# Shaping a Minibinder against a CheW-like Domain

A lysine stood out at this site, a positive charge on strands otherwise rich in valine and leucine. It belonged to the target, a CheW-like domain-containing protein from Pseudomonadota.

Target sequence: MIRLVLLKVDGQTYALHLEAVDRILRMVEVTPLPGAPDVVEGVVNIQGEVVPVVSIRRRLGLTHRAVGVSDSLVVARARTRRLAIIAESVLGVVERPADAVVSTSDIARGIQHIEGVLKTSDGLVLIHDLDRFFSPEEEQSLDLALERG

Starting binder, 94 residues: SREEELEEVYRLFQRLAKTPAFRARFGKNPALSPEDVAKVFFILMKIIYERNLKVFRELLKALKELVEFAENSESEEEALEALEEFIERLVASQ

The predicted pose of the binder on its target:
């Protein structure tokens, strides 16, 4: 069984593994981080830790949308760091057998950023791989920007 | 407009999903229908639209040609080869 947190971005449902999610917060003011990769909106302070705020919308190249006060921050742990992911809404948690997820590698070799697809009664859910959210170049740029800020 | 071009892509993938080649390639997994797979490819085209409009339009032209070929082809093998070539271009362009 796998457990997924469902979130809405640009009318499409995405998912993160529940085990990666630390907490869900209301949107707060984001401090700009000069030199950060384009997918990074900035940083927030969560209990004394500086956490990068990232946008699935920007990662996927979707239309720009100003961050709304009613948006959520999904604080999640990737392999190298914590991230705060902007979601237009958080829909809840679902649990599914692991074999219900179709790996994107089974669809086509080389699909990036989306590790799997799950069909639900409400449509397709795209499972995002936080460990591969940044390219190596983006990881380096973010590290440098955080050191300077 | 963006909406018109994306609707066109969506409808082309709906047509593609009904072709024998697409169903042969993607019809074996009970977890996702060929139509569901086409929606995944549509989402990839949406991403490409926003990142590189020139590449998007090249892919749209190729998709139109693929759909017409796959709908009219008597050779499933040739249609499958064309489909795989398009998918490789699509994925490489993301």
């Amino acid at each position: 069984m796998i457990r997924l947190v469902l979130l809405k971005v640009d009318g499409q449902t995405y998912a993160l593994h529940l085990e990666a999610v630390d907490r869900i917060l209301r949107m707060v003011e984001v401090t700009p981080l000069p030199g950060a990769p384009d997918v990074v909106e900035g940083v927030v302070n969560i209990q004394g830790e500086v956490v990068p705020v990232v946008s699935i919308r920007r990662r996927l190249g979707l239309t720009h949308r100003a961050v709304g006060v009613s948006d959520s921050l999904v604080v999640a742990r990737a392999r190298t760091r914590r991230l705060a992911i902007i979601a237009e809404s958080v829909l809840g948690v679902v649990e599914r057998p692991a074999d219900a997820v179709v790996s994107t590698s089974d669809i086509a070799r080389g699909i990036q950023h989306i590790e799997g697809v799950l069909k639900t009664s409400d449509g397709l859910v795209l499972i995002h791989d936080l460990d591969r959210f940044f390219s190596p170049e983006e990881e380096q740029s973010l590290d440098l920007a955080l050191e300077r800020g | 407009s963006r909406e018109e071009e994306l609707e066109e892509v969506y409808r082309l993938f709906q047509r593609l999903a009904k072709t024998p080649a697409f169903r042969a390639r993607f019809g074996k997994n009970p977890a996702l229908s060929p139509e569901d797979v086409a929606k995944v490819f549509f989402i990839l085209m949406k991403i490409i639209y926003e990142r590189n409009l020139k590449v998007f339009r090249e892919l749209l032209k190729a998709l139109k040609e693929l759909v017409e070929f796959a709908e009219n082809s008597e050779s499933e093998e040739e249609a499958l080869e064309a489909l795989e070539e398009f998918i490789e271009r699509l994925v490489a362009s993301q």

All structures and binding outcomes here were predicted from models, not measured.

The binder's helix 3 lay across target L60, I107, I111, V117, L124 and L126, and its D36 paired with that lysine, K119. Helix 2, the following loop and the C-terminus added further contacts. Each variant carried one substitution in the template, meaning the best design up to that point.

## 1. L32→N

Binding-wise, the L32→N variant was predicted to be severely impaired. In the binder loop before helix 3, L32 had packed against target V102 and V117. With asparagine, no reliable bound arrangement emerged, so its contacts could not be described. A polar amide probably made a poor replacement for leucine against two valines, since burying it costs hydrogen bonds to water. The template kept L32.

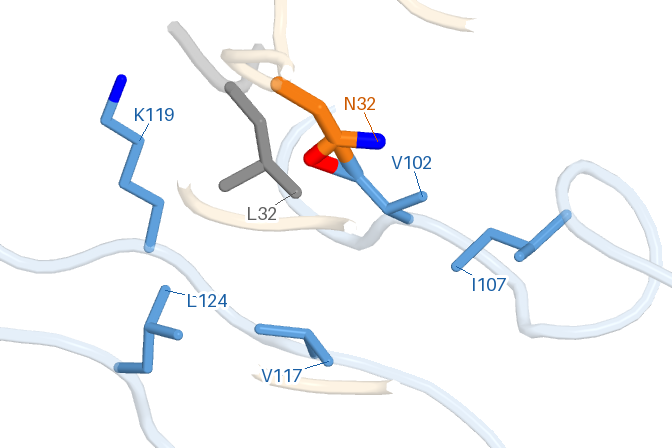
L32→N near target V102, V117 and K119, with the old side chain in gray, the new one in orange and target residues in blue. Throughout, dashed lines are the polar contacts of just the one model drawn; the text follows the consensus of the predictions, so the two can differ.

## 2. E50→D

E50→D brought no appreciable change in predicted binding. On binder helix 3, glutamate had rested against target loop residues L62 and T63. The shorter aspartate still met L62 and hydrogen-bonded to T63, but its negative charge lay close to that of target D10. The new bond and the repulsion may have offset each other. E50 stayed.

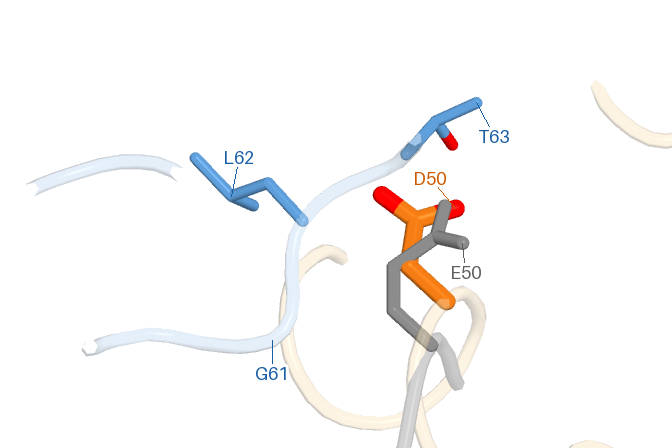
E50→D beside target G61, L62 and T63.

## 3. Y49→R

When the binder took on Y49→R, modelled binding remained about the same. Although this position was on helix 3, neither tyrosine nor arginine made lasting contact with the target. The added charge apparently had no partner there, and Y49 was retained.

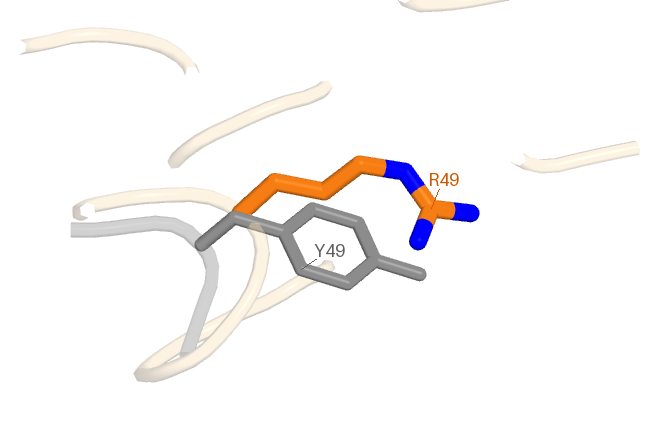
Y49→R, with no target residue near enough to draw.

## 4. V37→I

Incorporating V37→I did little to alter predicted affinity. Valine on binder helix 3 only grazed target I107, and isoleucine did the same. An extra methylene group can help fill a hydrophobic gap, but here it produced no firmer packing. The template kept valine.

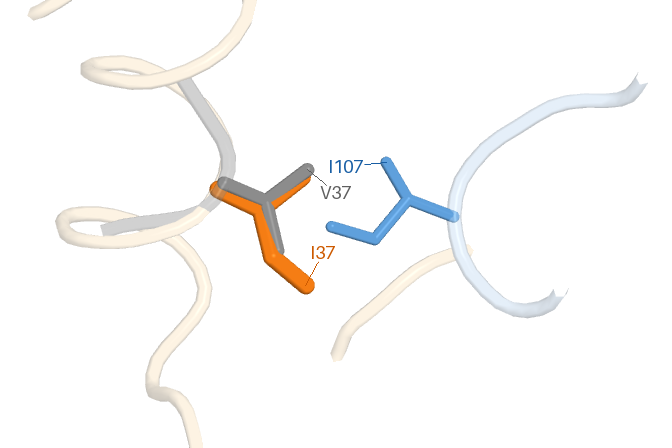
V37→I next to target I107.

## 5. N72→G

In computed binding, the N72→G variant was essentially unchanged. Neither residue engaged the target from this position on binder helix 4. Glycine tends to destabilize helices, but no such cost was evident in the result. N72 remained.

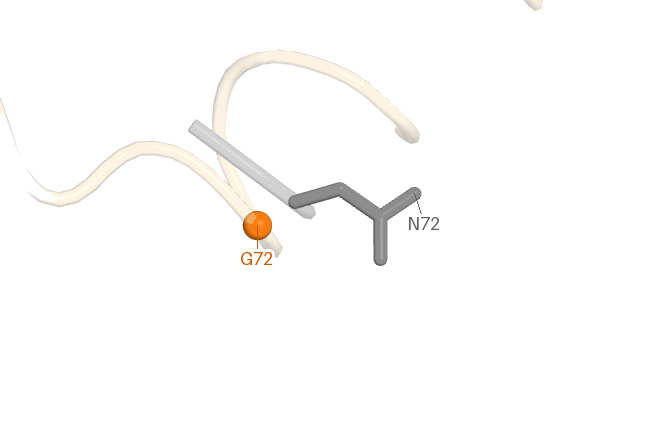
N72→G, with no target residue within drawing range.

## 6. F26→Y

F26→Y gave a better predicted binder. Phenylalanine on binder helix 2 had packed against target I107. Tyrosine preserved that packing and added a hydrogen bond to the I107 backbone, while binder R25 lost its own bond to that backbone.

Tyrosine differs from phenylalanine by a single hydroxyl, which lets one side chain serve both a nonpolar surface and a nearby polar group. A bond made from a rigid, already packed ring may have been worth more than one from a flexible arginine. This variant became the template.

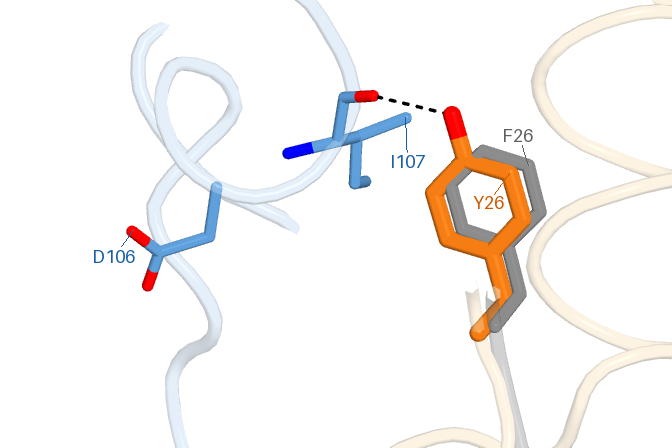
F26→Y beside target D106 and I107.

## 7. I47→W

With I47→W, the result was an improvement in predicted binding. Isoleucine on binder helix 3 had reached only target L60. Tryptophan kept that contact and extended to I114 and L126.

The broad indole ring thus bridged hydrophobic residues from a target helix, loop and strand. The gain probably came from burying nonpolar surface that the smaller side chain had left uncovered. The template now carried both Y26 and W47.

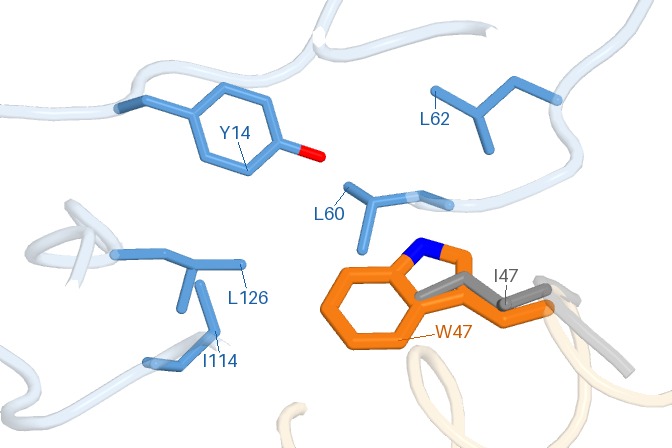
I47→W among target Y14, L60, L62, I114 and L126.

## 8. F41→L

Incorporating F41→L left expected affinity about where it was. Phenylalanine on binder helix 3 had packed against target I107, which the smaller leucine merely brushed. Meanwhile, binder V37 settled against I107 and binder R25 regained its hydrogen bond to the I107 backbone. These neighbours may have made up for the missing ring. F41 was retained.

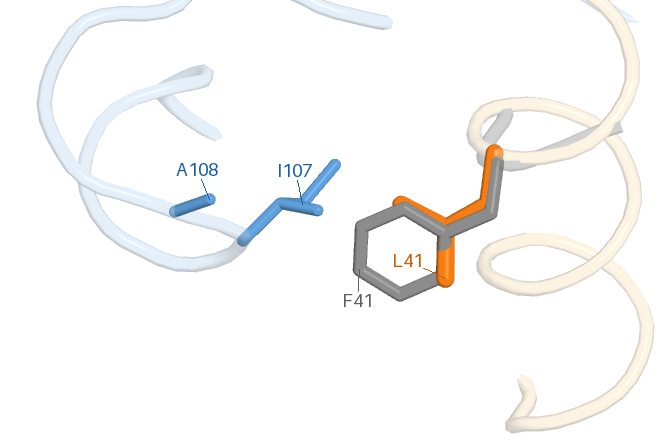
F41→L near target I107 and A108.

## 9. K39→R

The K39→R variant showed much the same modelled binding as the template. Lysine on binder helix 3 by now made only glancing contact with target L124, whereas arginine packed against it. Leucine offers a guanidinium group neither a charge nor a hydrogen-bond partner, which may be why the closer fit earned so little. K39 stayed.

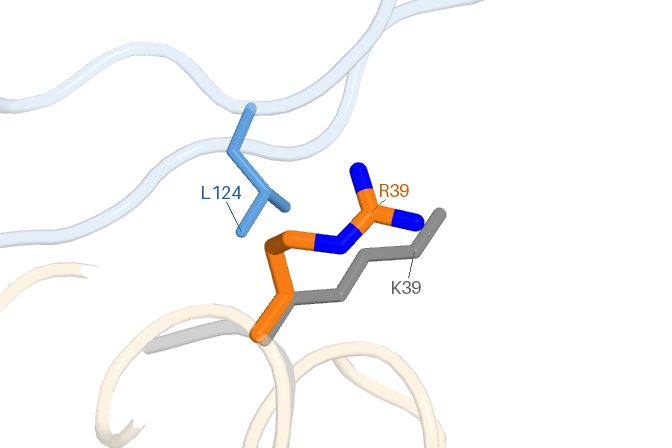
K39→R beside target L124.

## 10. R2→Q

R2→Q made no real difference to predicted binding. Near the start of binder helix 1, neither arginine nor glutamine held a persistent target contact, so the positive charge seemed dispensable. Elsewhere, binder Q94 stopped packing against target I111, without evident penalty. The substitution was not carried forward.

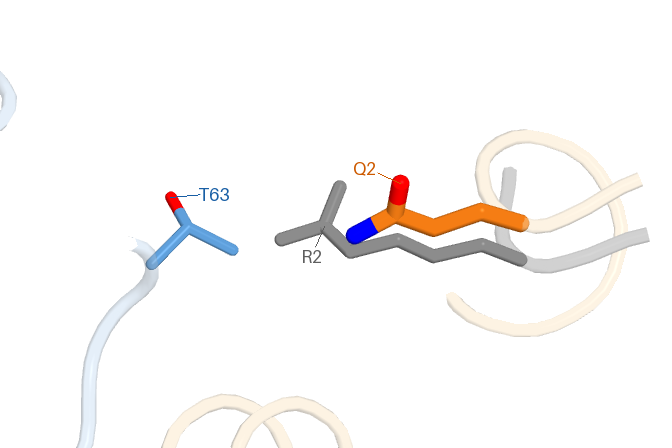
R2→Q with target T63.

## 11. L44→M

When the binder took on L44→M, computed binding held roughly steady. Leucine on helix 3 had packed against target I111, and methionine, similarly sized and also nonpolar, did likewise. Binder R25 gained a hydrogen bond to the target I107 backbone and binder E50 packed against target T63, while binder V40 lost touch with I107. The site appeared to accept either hydrophobic shape, and L44 remained.

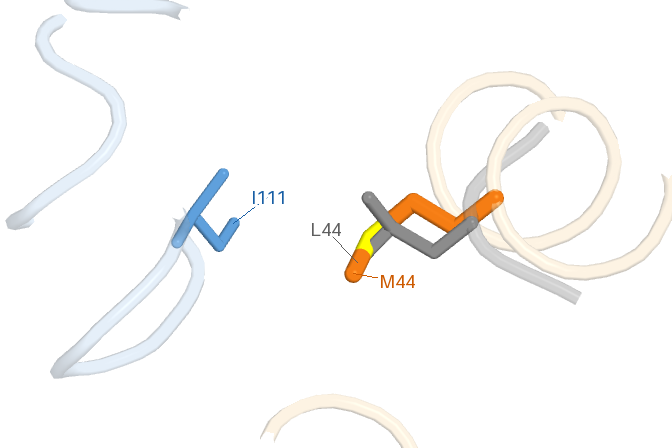
L44→M against target I111.

## 12. R2→K

Incorporating R2→K scarcely altered predicted affinity. Lysine preserved the charge on binder helix 1 and just skimmed target T63, where arginine had made no stable contact. Together with the glutamine variant, this suggested that position 2 contributed little to the interface. R2 was kept.

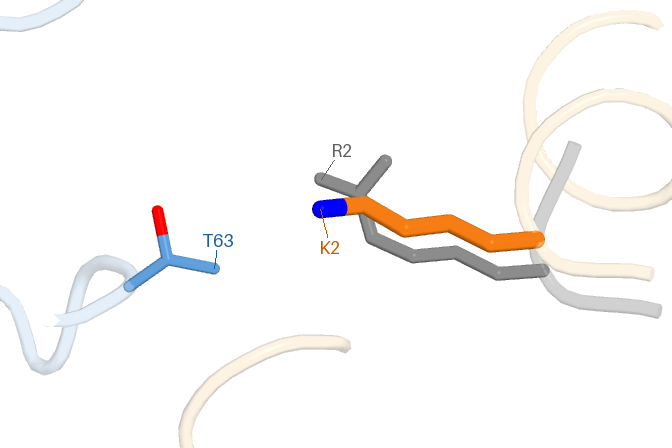
R2→K with target T63.

## 13. N29→S

Binding-wise, the N29→S variant was predicted to be about unchanged. From the binder loop after helix 2, both small polar side chains touched target V102 only lightly, and neither was well suited to covering a valine. Binder W47 picked up a contact with target L62, with no clear benefit. The template kept N29.

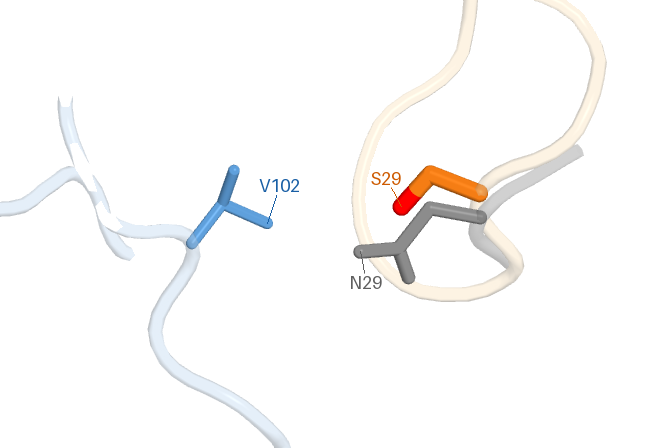
N29→S near target V102.

## 14. R25→S

R25→S gave a worse predicted binder. In this template, arginine on binder helix 2 hydrogen-bonded to the backbone of target D106. The much shorter serine made no sustained target contact.

The losses spread to other binder residues: Y26 gave up both its hydrogen bond and its packing with target I107, and V40 also left I107. The long arginine therefore seemed to help hold this part of the binder against the target, beyond supplying a bond of its own. R25 stayed.

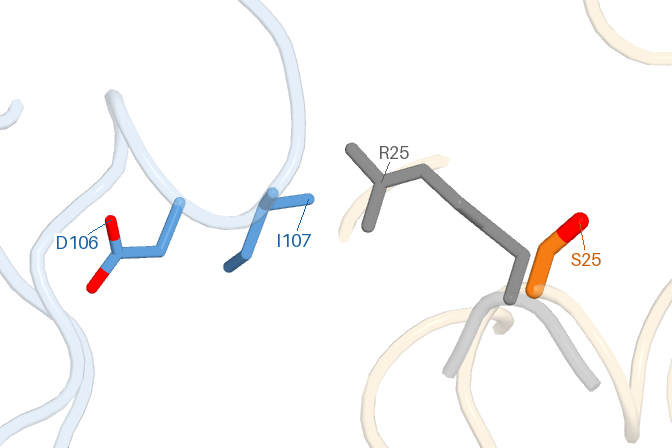
R25→S beside target D106 and I107.

## 15. D36→N

With D36→N, the result was little change in modelled binding. Aspartate on binder helix 3 had packed against target K119 and L124 and formed a salt bridge with K119. Asparagine, nearly identical in shape but neutral, kept the packing without the bridge. Ion pairs often yield little net energy because both charges must shed water, and that may have applied here. D36 was retained.

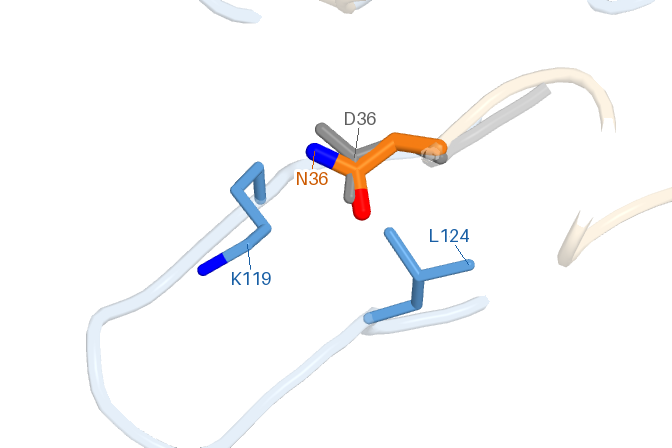
D36→N beside target K119 and L124.

## 16. I43→D

Incorporating I43→D reduced predicted affinity. Isoleucine on binder helix 3 had packed against target L126. Aspartate contacted L126 and Y14 and hydrogen-bonded to target Y14 and H113, but the binder shifted on the target.

In the new position, binder V37, F41 and L44 packed against target I107, A108 and H113, respectively. However, L44 left target I111, and binder W47 lost target L60 and I114. Accommodating a carboxylate in this nonpolar region probably cost more in hydrophobic packing than the new hydrogen bonds returned. The template kept I43.

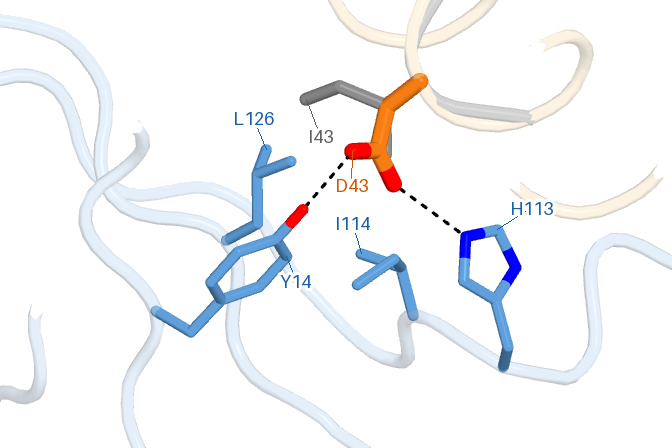
I43→D near target Y14, H113, I114 and L126, with the old binder superimposed on the new pose.

## 17. L44→K

In predicted binding, the L44→K variant was impaired. Lysine on binder helix 3 failed to keep leucine's contact with target I111 and found no steady replacement. Binder Q94 lost its packing with I111 and its hydrogen bond to the target G110 backbone, and binder V40 left target I107. Binder F41 gained a contact with target A108, evidently too little to compensate.

Since methionine had been tolerated here, the likely problem was lysine's charge rather than its flexibility. L44 remained.

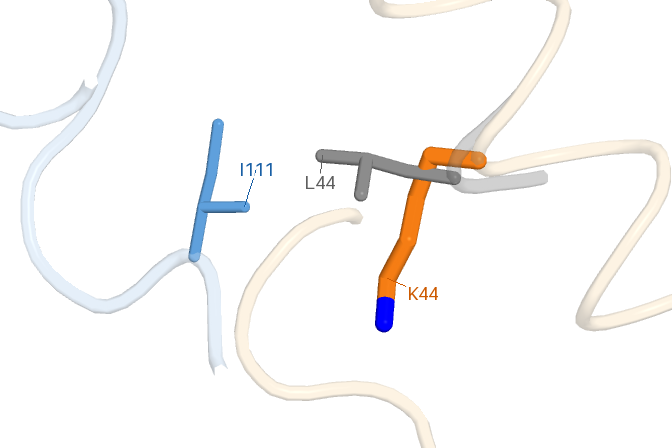
L44→K near target I111.

## The resulting design

The best design combined F26→Y and I47→W. It was predicted to bind far better than the starting binder, with a confidently modelled interface.

Final binder: SREEELEEVYRLFQRLAKTPAFRARYGKNPALSPEDVAKVFFILMKWIYERNLKVFRELLKALKELVEFAENSESEEEALEALEEFIERLVASQ

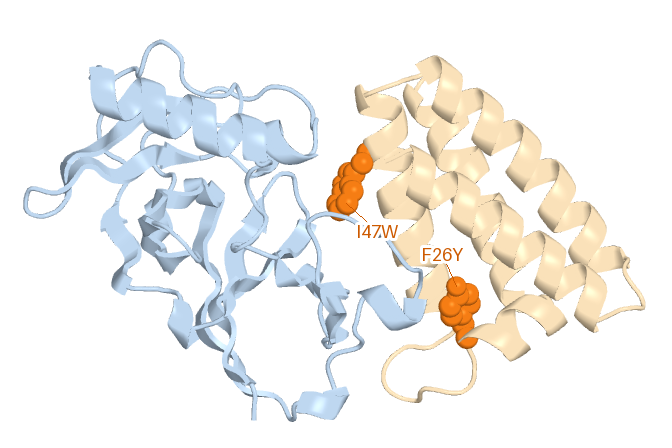
The whole final complex, with the target in pale blue, the binder in pale orange and the side chains that differ from the start as orange spheres.

## What this target wants from a binder

The predictions favored a hydrophobic core. On the binder, this meant leucine at 32 against target V102 and V117, isoleucine at 43 against target L126, leucine or methionine at 44 against target I111, and a large aromatic at 47 spanning target L60, I114 and L126.

They also favored side chains able to hydrogen-bond to the target backbone around D106 and I107, namely the binder's long R25 and its Y26, which both bonded and packed. Binder V40, V91 and Q94 made further contacts around target I107 to Q112, but were never varied.

Binder positions 2, 29, 37, 39, 41, 49, 50 and 72 tolerated the substitutions tried, and position 36 did not appear to need its salt bridge with target K119. The predictions argued against shortening R25 to serine, and against polar or charged residues at 32, 43 and 44, even where these could form new hydrogen bonds.